The target is a bacterial polymerase nucleotidyl transferase domain-containing protein.

Target sequence: MNKSEIIEILKTLKPQYQQEGMNIVGLFGSFARGEEKSDSDVDIVYEIEKGKTFSMFKYLKYLADLEKSLQHKVDLVRAETIKTDLKPYIYKDMIYV

Starting antibody Fv, numbered sequentially along each chain: VH: QVQLTESGPGLVAPSQSLSITCTVSGFSLTDHSIHWVRQPPGKGLEWLVVIWRRGGKDYNSALKSRLSISKDNSKSQVFLKMNSLQTDDTAMYYCARGSGLQYWGQGTTLTVSS VL: DIELTQSPATLSVTPGDSVSLSCRASQSVGAKLHWYQQKSHESPRLLIKYAKILASGIPSRFSGSGSGTDFTLSINSVETEDFGMYFCQQDYSDTETFGGGTKLEIK

All structures and effects described here are model predictions, and none has been tested experimentally.

## Design 1

With VH Ser33Asp in CDR-H1, the antibody is expected to be a stronger binder. Serine only grazes target Gln71, while aspartate also brushes target Lys68, and VH Ser99 now packs on that lysine. A negative charge near the lysine plausibly helps. This design becomes the parent.

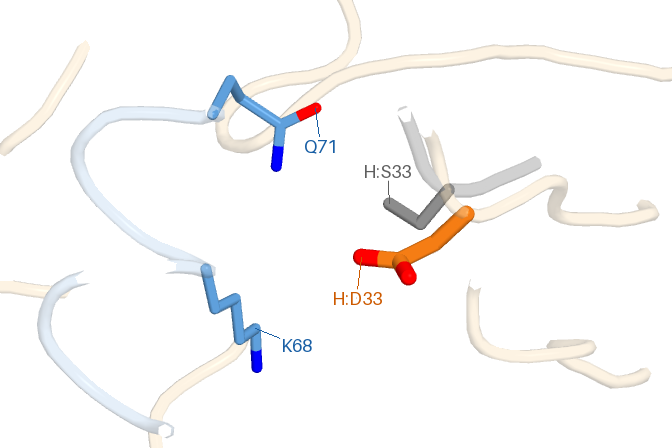
VH Ser33Asp beside target Lys68 and Gln71, with the old side chain gray, the new one orange and target residues blue. Throughout, dashed lines are the polar contacts of just the one model drawn; a bond that most other predictions lack is treated as absent in the text.

## Design 2

Combining VH Asp33Asn with VH Gly98Ala in CDR-H3 is expected to give a much weaker binder. Neutral asparagine loses the light touch on target Lys68, and alanine, like glycine, only skims target Gln71. Either the lost charge or the added methyl could be responsible.

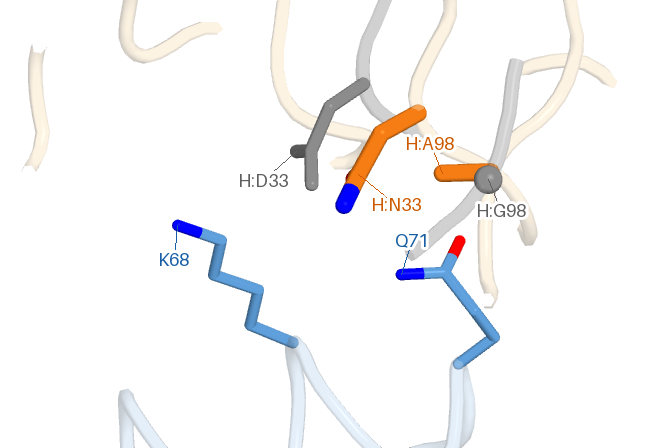
VH Asp33Asn and VH Gly98Ala near target Lys68 and Gln71.

## Design 3

VH Gly98Leu and VL Gly30Ser, in CDR-L1, yield a predicted much weaker binder. Leucine finds no steady contact. Serine packs on target Gln16, but the VL Ala31 backbone loses its hydrogen bond to that residue. The links from VH Arg53 to target Glu67 and VL Tyr50 to the target Ser69 backbone also break, suggesting a wider shift.

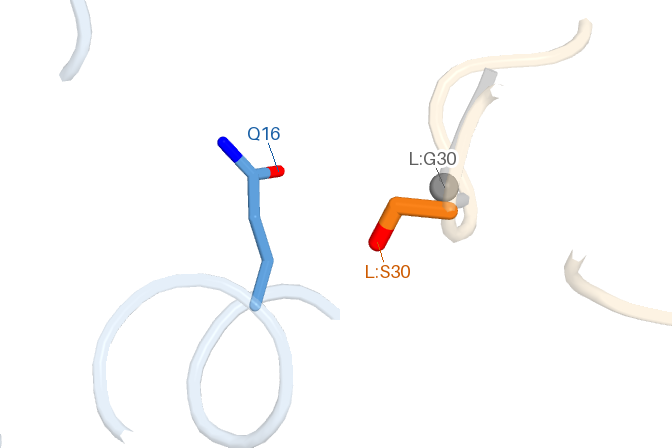
VL Gly30Ser beside target Gln16.

## Design 4

The pair VH Asp33Thr and VL Gly30Lys is expected to bind far more weakly. Threonine gives up the approach to target Lys68. Lysine packs on target Gln16 and hydrogen-bonds to Gln19, but the VL Ala31 backbone bond disappears again, as does VL Lys52 packing on target Thr12.

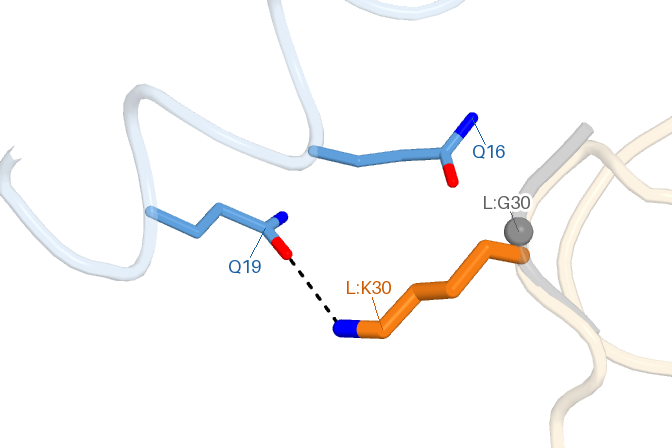
VL Gly30Lys with target Gln16 and Gln19.

## Design 5

VH Arg54Gly in CDR-H2 and VL Asp91Asn in CDR-L3 make an expected much weaker binder. The arginine only grazes target Glu67 in the parent, and glycine has no steady contact. Asparagine keeps the packing and backbone hydrogen bond to target Lys68. Both replacements remove a charge near an opposite one, which may explain the loss.

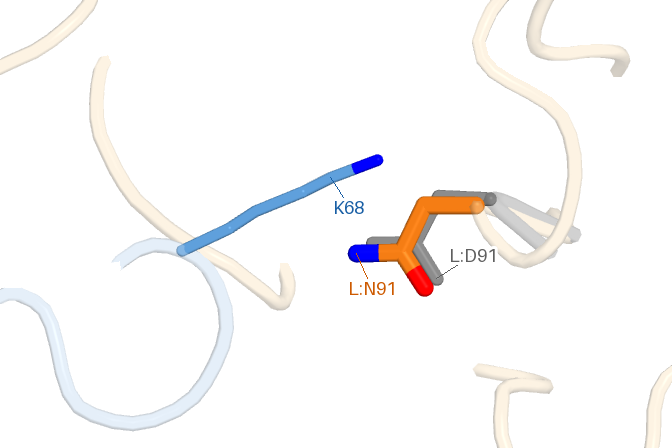
VL Asp91Asn beside target Lys68.

## Design 6

A much weaker binder is predicted for VH His32Gln with VH Ser99Trp. The parent's histidine brushes target Gln71, and its serine packs on target Lys68 and Gln71. The variant cannot be placed reliably on the target, so crowding by tryptophan is only a guess.

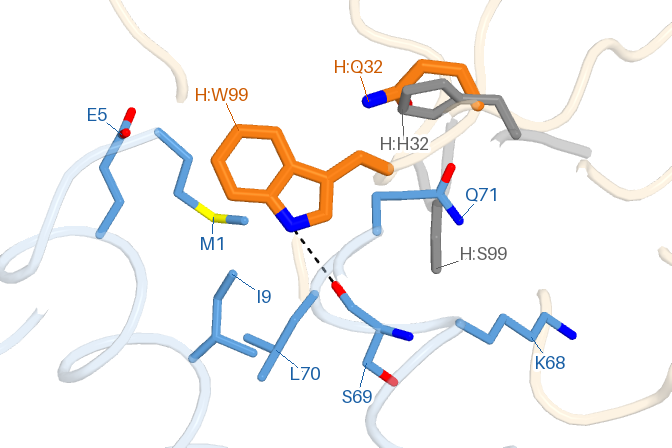
VH Ser99Trp and VH His32Gln with target residues including Lys68, Ser69 and Gln71.

## Design 7

VL Tyr50Phe in CDR-L2, together with VL Asp91Thr, is expected to be a stronger binder. Phenylalanine keeps the packing on target Ile9, Leu13 and Ser69 without the hydroxyl's bond to the Ser69 backbone, while threonine lets go of target Lys68. Elsewhere, VH Asp33 gains a hydrogen bond to target Gln71 and VL Lys49 a salt bridge to target Glu5, perhaps through a slight reseating. Both replacements enter the parent.

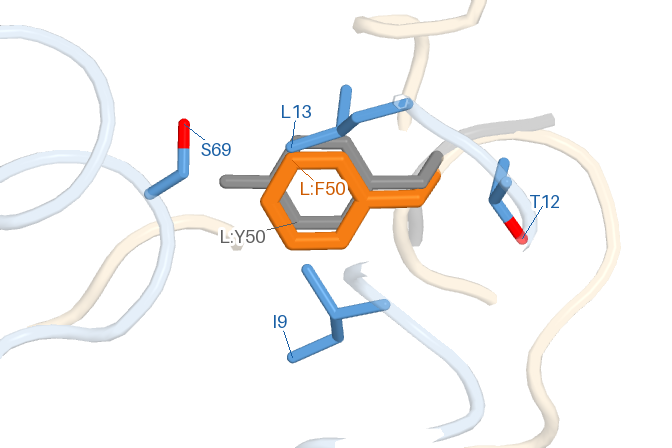
VL Tyr50Phe against target Ile9, Thr12, Leu13 and Ser69.

## Design 8

With VL Ile53Tyr and VL Asp94Ile, the expectation is a far weaker binder. In the parent, the CDR-L2 isoleucine packs on target Glu8 and Ile9, and the CDR-L3 aspartate lies near target Lys68. No dependable binding mode emerges, so the effects of added bulk and lost charge remain unresolved.

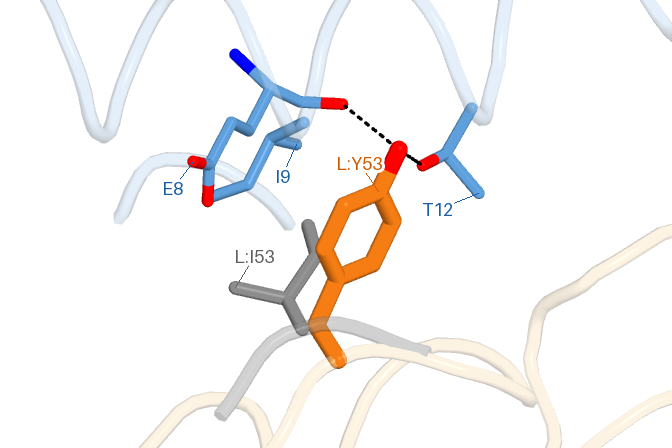
VL Ile53Tyr near target Glu8, Ile9 and Thr12.

## Design 9

VH Ser99Ala plus VL Tyr92Gln gives a predicted stronger binder. Alanine still packs on target Ser69, though it gives up serine's packing on Gln71 and hydrogen bond to the Lys68 backbone. In CDR-L3, glutamine turns a glancing contact with target Gln16 into a hydrogen bond, a natural pairing of amides. The VL Lys49 salt bridge lapses. Either replacement may drive the gain, and both join the parent.

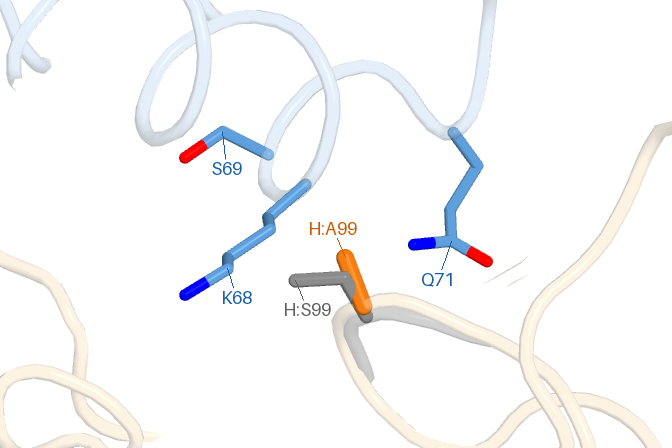
VH Ser99Ala beside target Lys68, Ser69 and Gln71.

## Design 10

VL Gly30Arg with VL Ile53Trp is expected to be a much weaker binder. Arginine forms a salt bridge with target Glu20, and tryptophan trades packing on target Ile9 for a hydrogen bond to Thr12. However, VL Lys32 and VL Phe50 both leave target Leu13, and the VL Ala31 backbone bond goes. The new polar contacts apparently cannot repay the lost hydrophobic packing.

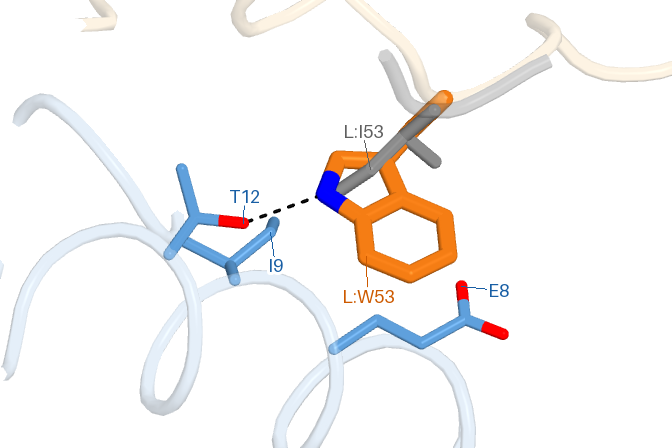
VL Ile53Trp with target Glu8, Ile9 and Thr12.

## Design 11

VH Arg53Leu is expected to be about as strong a binder as the parent, which is retained. Leucine exchanges the salt bridge to target Glu67 for packing on target Lys73, and VH Arg54 comes close to that like-charged lysine. The bridge seems replaceable.

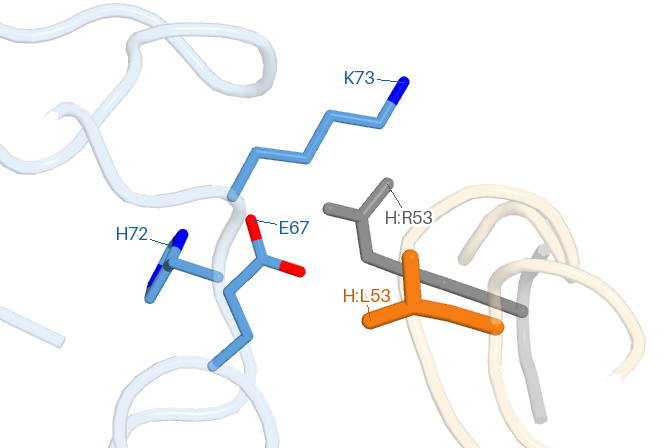
VH Arg53Leu near target Glu67, His72 and Lys73.

## Design 12

Pairing VH Arg53Glu with VL Lys32Gln produces a predicted far weaker binder, with no trustworthy placement. The parent's arginine bridges to target Glu67, while its lysine bridges to target Asp65 and packs on Leu13. Glutamate could repel Glu67, and glutamine cannot form a salt bridge, but their shares are unknown.

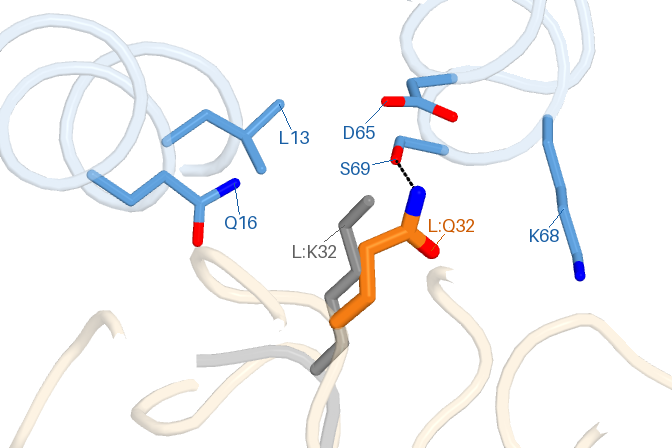
VL Lys32Gln among target Leu13, Gln16, Asp65, Lys68 and Ser69.

## Design 13

On its own, VL Ile53Asn is expected to be a weaker binder. Asparagine hydrogen-bonds to target Thr12 but abandons the packing on target Glu8 and Ile9. Nonpolar cover for this helix appears worth more than the new bond.

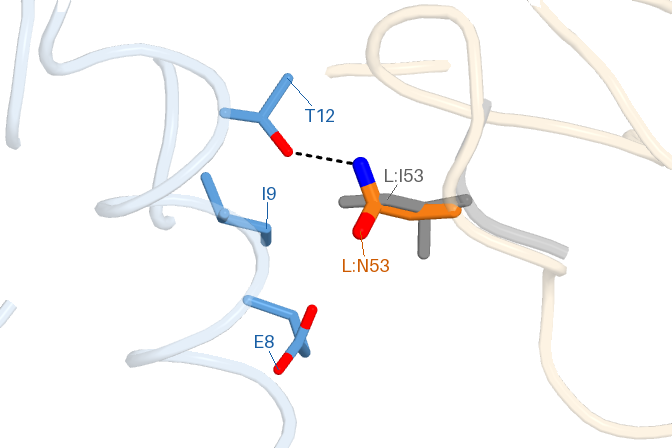
VL Ile53Asn beside target Glu8, Ile9 and Thr12.

## Design 14

A weaker binder is expected from VH Ala99Leu with VL Ala31Lys. Leucine packs on target Lys68 and Gln71 instead of Ser69. Lysine reaches target Thr12, but its backbone no longer bonds to Gln16. The larger side chains may displace useful contacts, even though VL Thr91 gains a backbone bond to target Lys68.

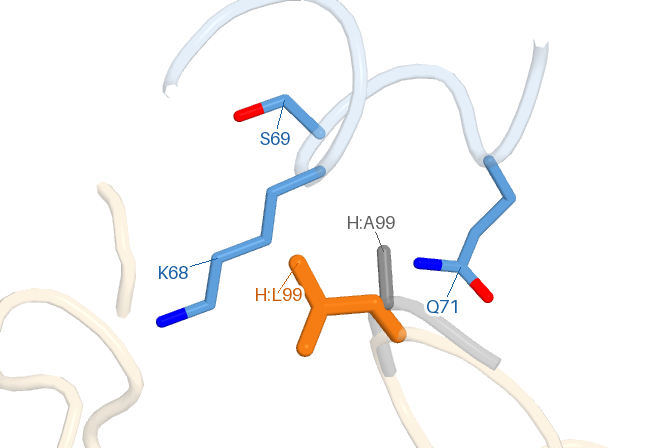
VH Ala99Leu with target Lys68, Ser69 and Gln71.

## Design 15

The reversion VL Phe50Tyr makes a predicted weaker binder. The ring still packs on target Ile9, Leu13 and Ser69, and the hydrogen bond to the Ser69 backbone returns. This isolates a preference for phenylalanine, perhaps because burying the hydroxyl costs more than its bond repays.

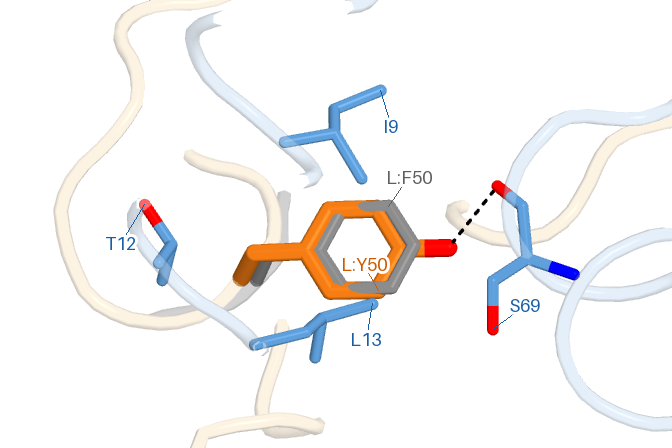
VL Phe50Tyr against target Ile9, Thr12, Leu13 and Ser69.

## Design 16

VL Gly30Ser and VL Phe50Ile together are expected to give a weaker binder. Serine hydrogen-bonds to target Gln16, while VL Ala31 loses its bond there. Isoleucine keeps target Ile9 and Leu13 but swaps Ser69 for Thr12. New salt bridges to target Glu5 and Lys68 apparently fail to compensate, as VH Asp33 also loses its bond to target Gln71 and VL Lys32 leaves Leu13.

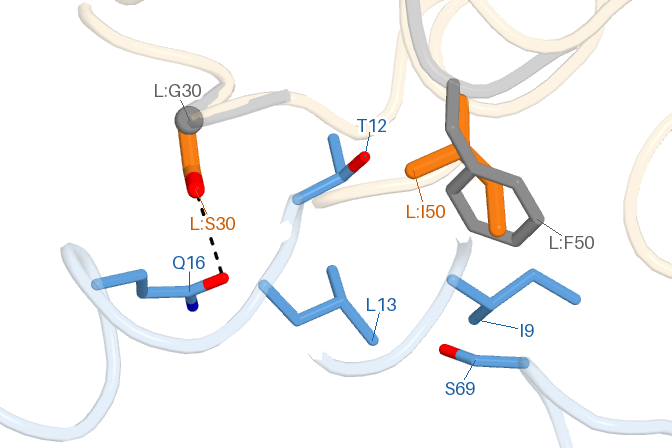
VL Phe50Ile and VL Gly30Ser with target Ile9, Thr12, Leu13, Gln16 and Ser69.

## Design 17

With VH Gly98Ser and VL Gly30Val, the antibody is expected to be a much weaker binder. The new side chains pack on target Gln71 and Gln16, respectively, but VH Ala99 leaves target Ser69 and the VL Ala31 backbone bond is lost. The glycines may permit loop shapes or close approaches that side chains obstruct.

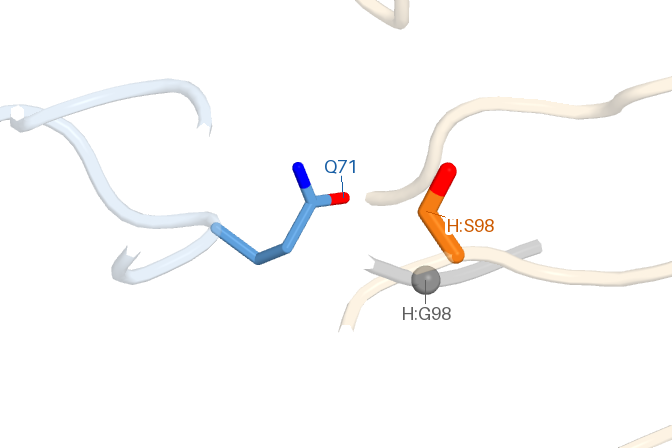
VH Gly98Ser beside target Gln71.

## What the target wants

Design 9 is the best overall, carrying VH Ser33Asp, VH Ser99Ala, VL Tyr50Phe, VL Asp91Thr and VL Tyr92Gln. It is expected to be a much stronger binder than the starting antibody, and its interface is confidently modelled.

Final sequence: VH: QVQLTESGPGLVAPSQSLSITCTVSGFSLTDHDIHWVRQPPGKGLEWLVVIWRRGGKDYNSALKSRLSISKDNSKSQVFLKMNSLQTDDTAMYYCARGAGLQYWGQGTTLTVSS VL: DIELTQSPATLSVTPGDSVSLSCRASQSVGAKLHWYQQKSHESPRLLIKFAKILASGIPSRFSGSGSGTDFTLSINSVETEDFGMYFCQQTQSDTETFGGGTKLEIK

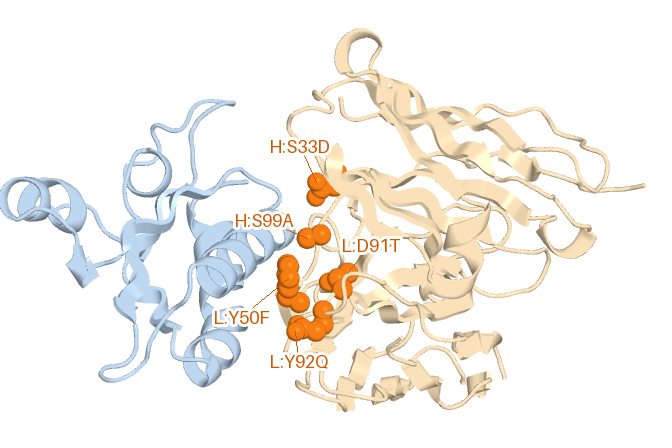
The final complex, with the target pale blue, the binder pale orange and side chains that differ from the start as orange spheres.

The predictions favor nonpolar packing on the helical patch around target Ile9 and Leu13, supplied by VL Phe50 and VL Ile53. Around it, they favor complementary charges: VL Lys32 against target Asp65, VH Arg54 against Glu67, and VH Asp33 and VL Asp94 near Lys68, on which VH Trp52 packs. VH Asp33 also hydrogen-bonds to target Gln71, while VL Gln92 and the VL Ala31 backbone hold Gln16. VH position 53 accepts arginine or leucine.

Small residues appear best at VH 98 and 99 and VL 30 and 31, although these were only changed in pairs. Every replacement of VL Gly30 coincides with loss of the neighboring backbone bond to target Gln16. The predictions argue against adding bulk at these positions, removing the charge at VH 33, or introducing polar groups at VL 50 and 53 merely to gain a hydrogen bond.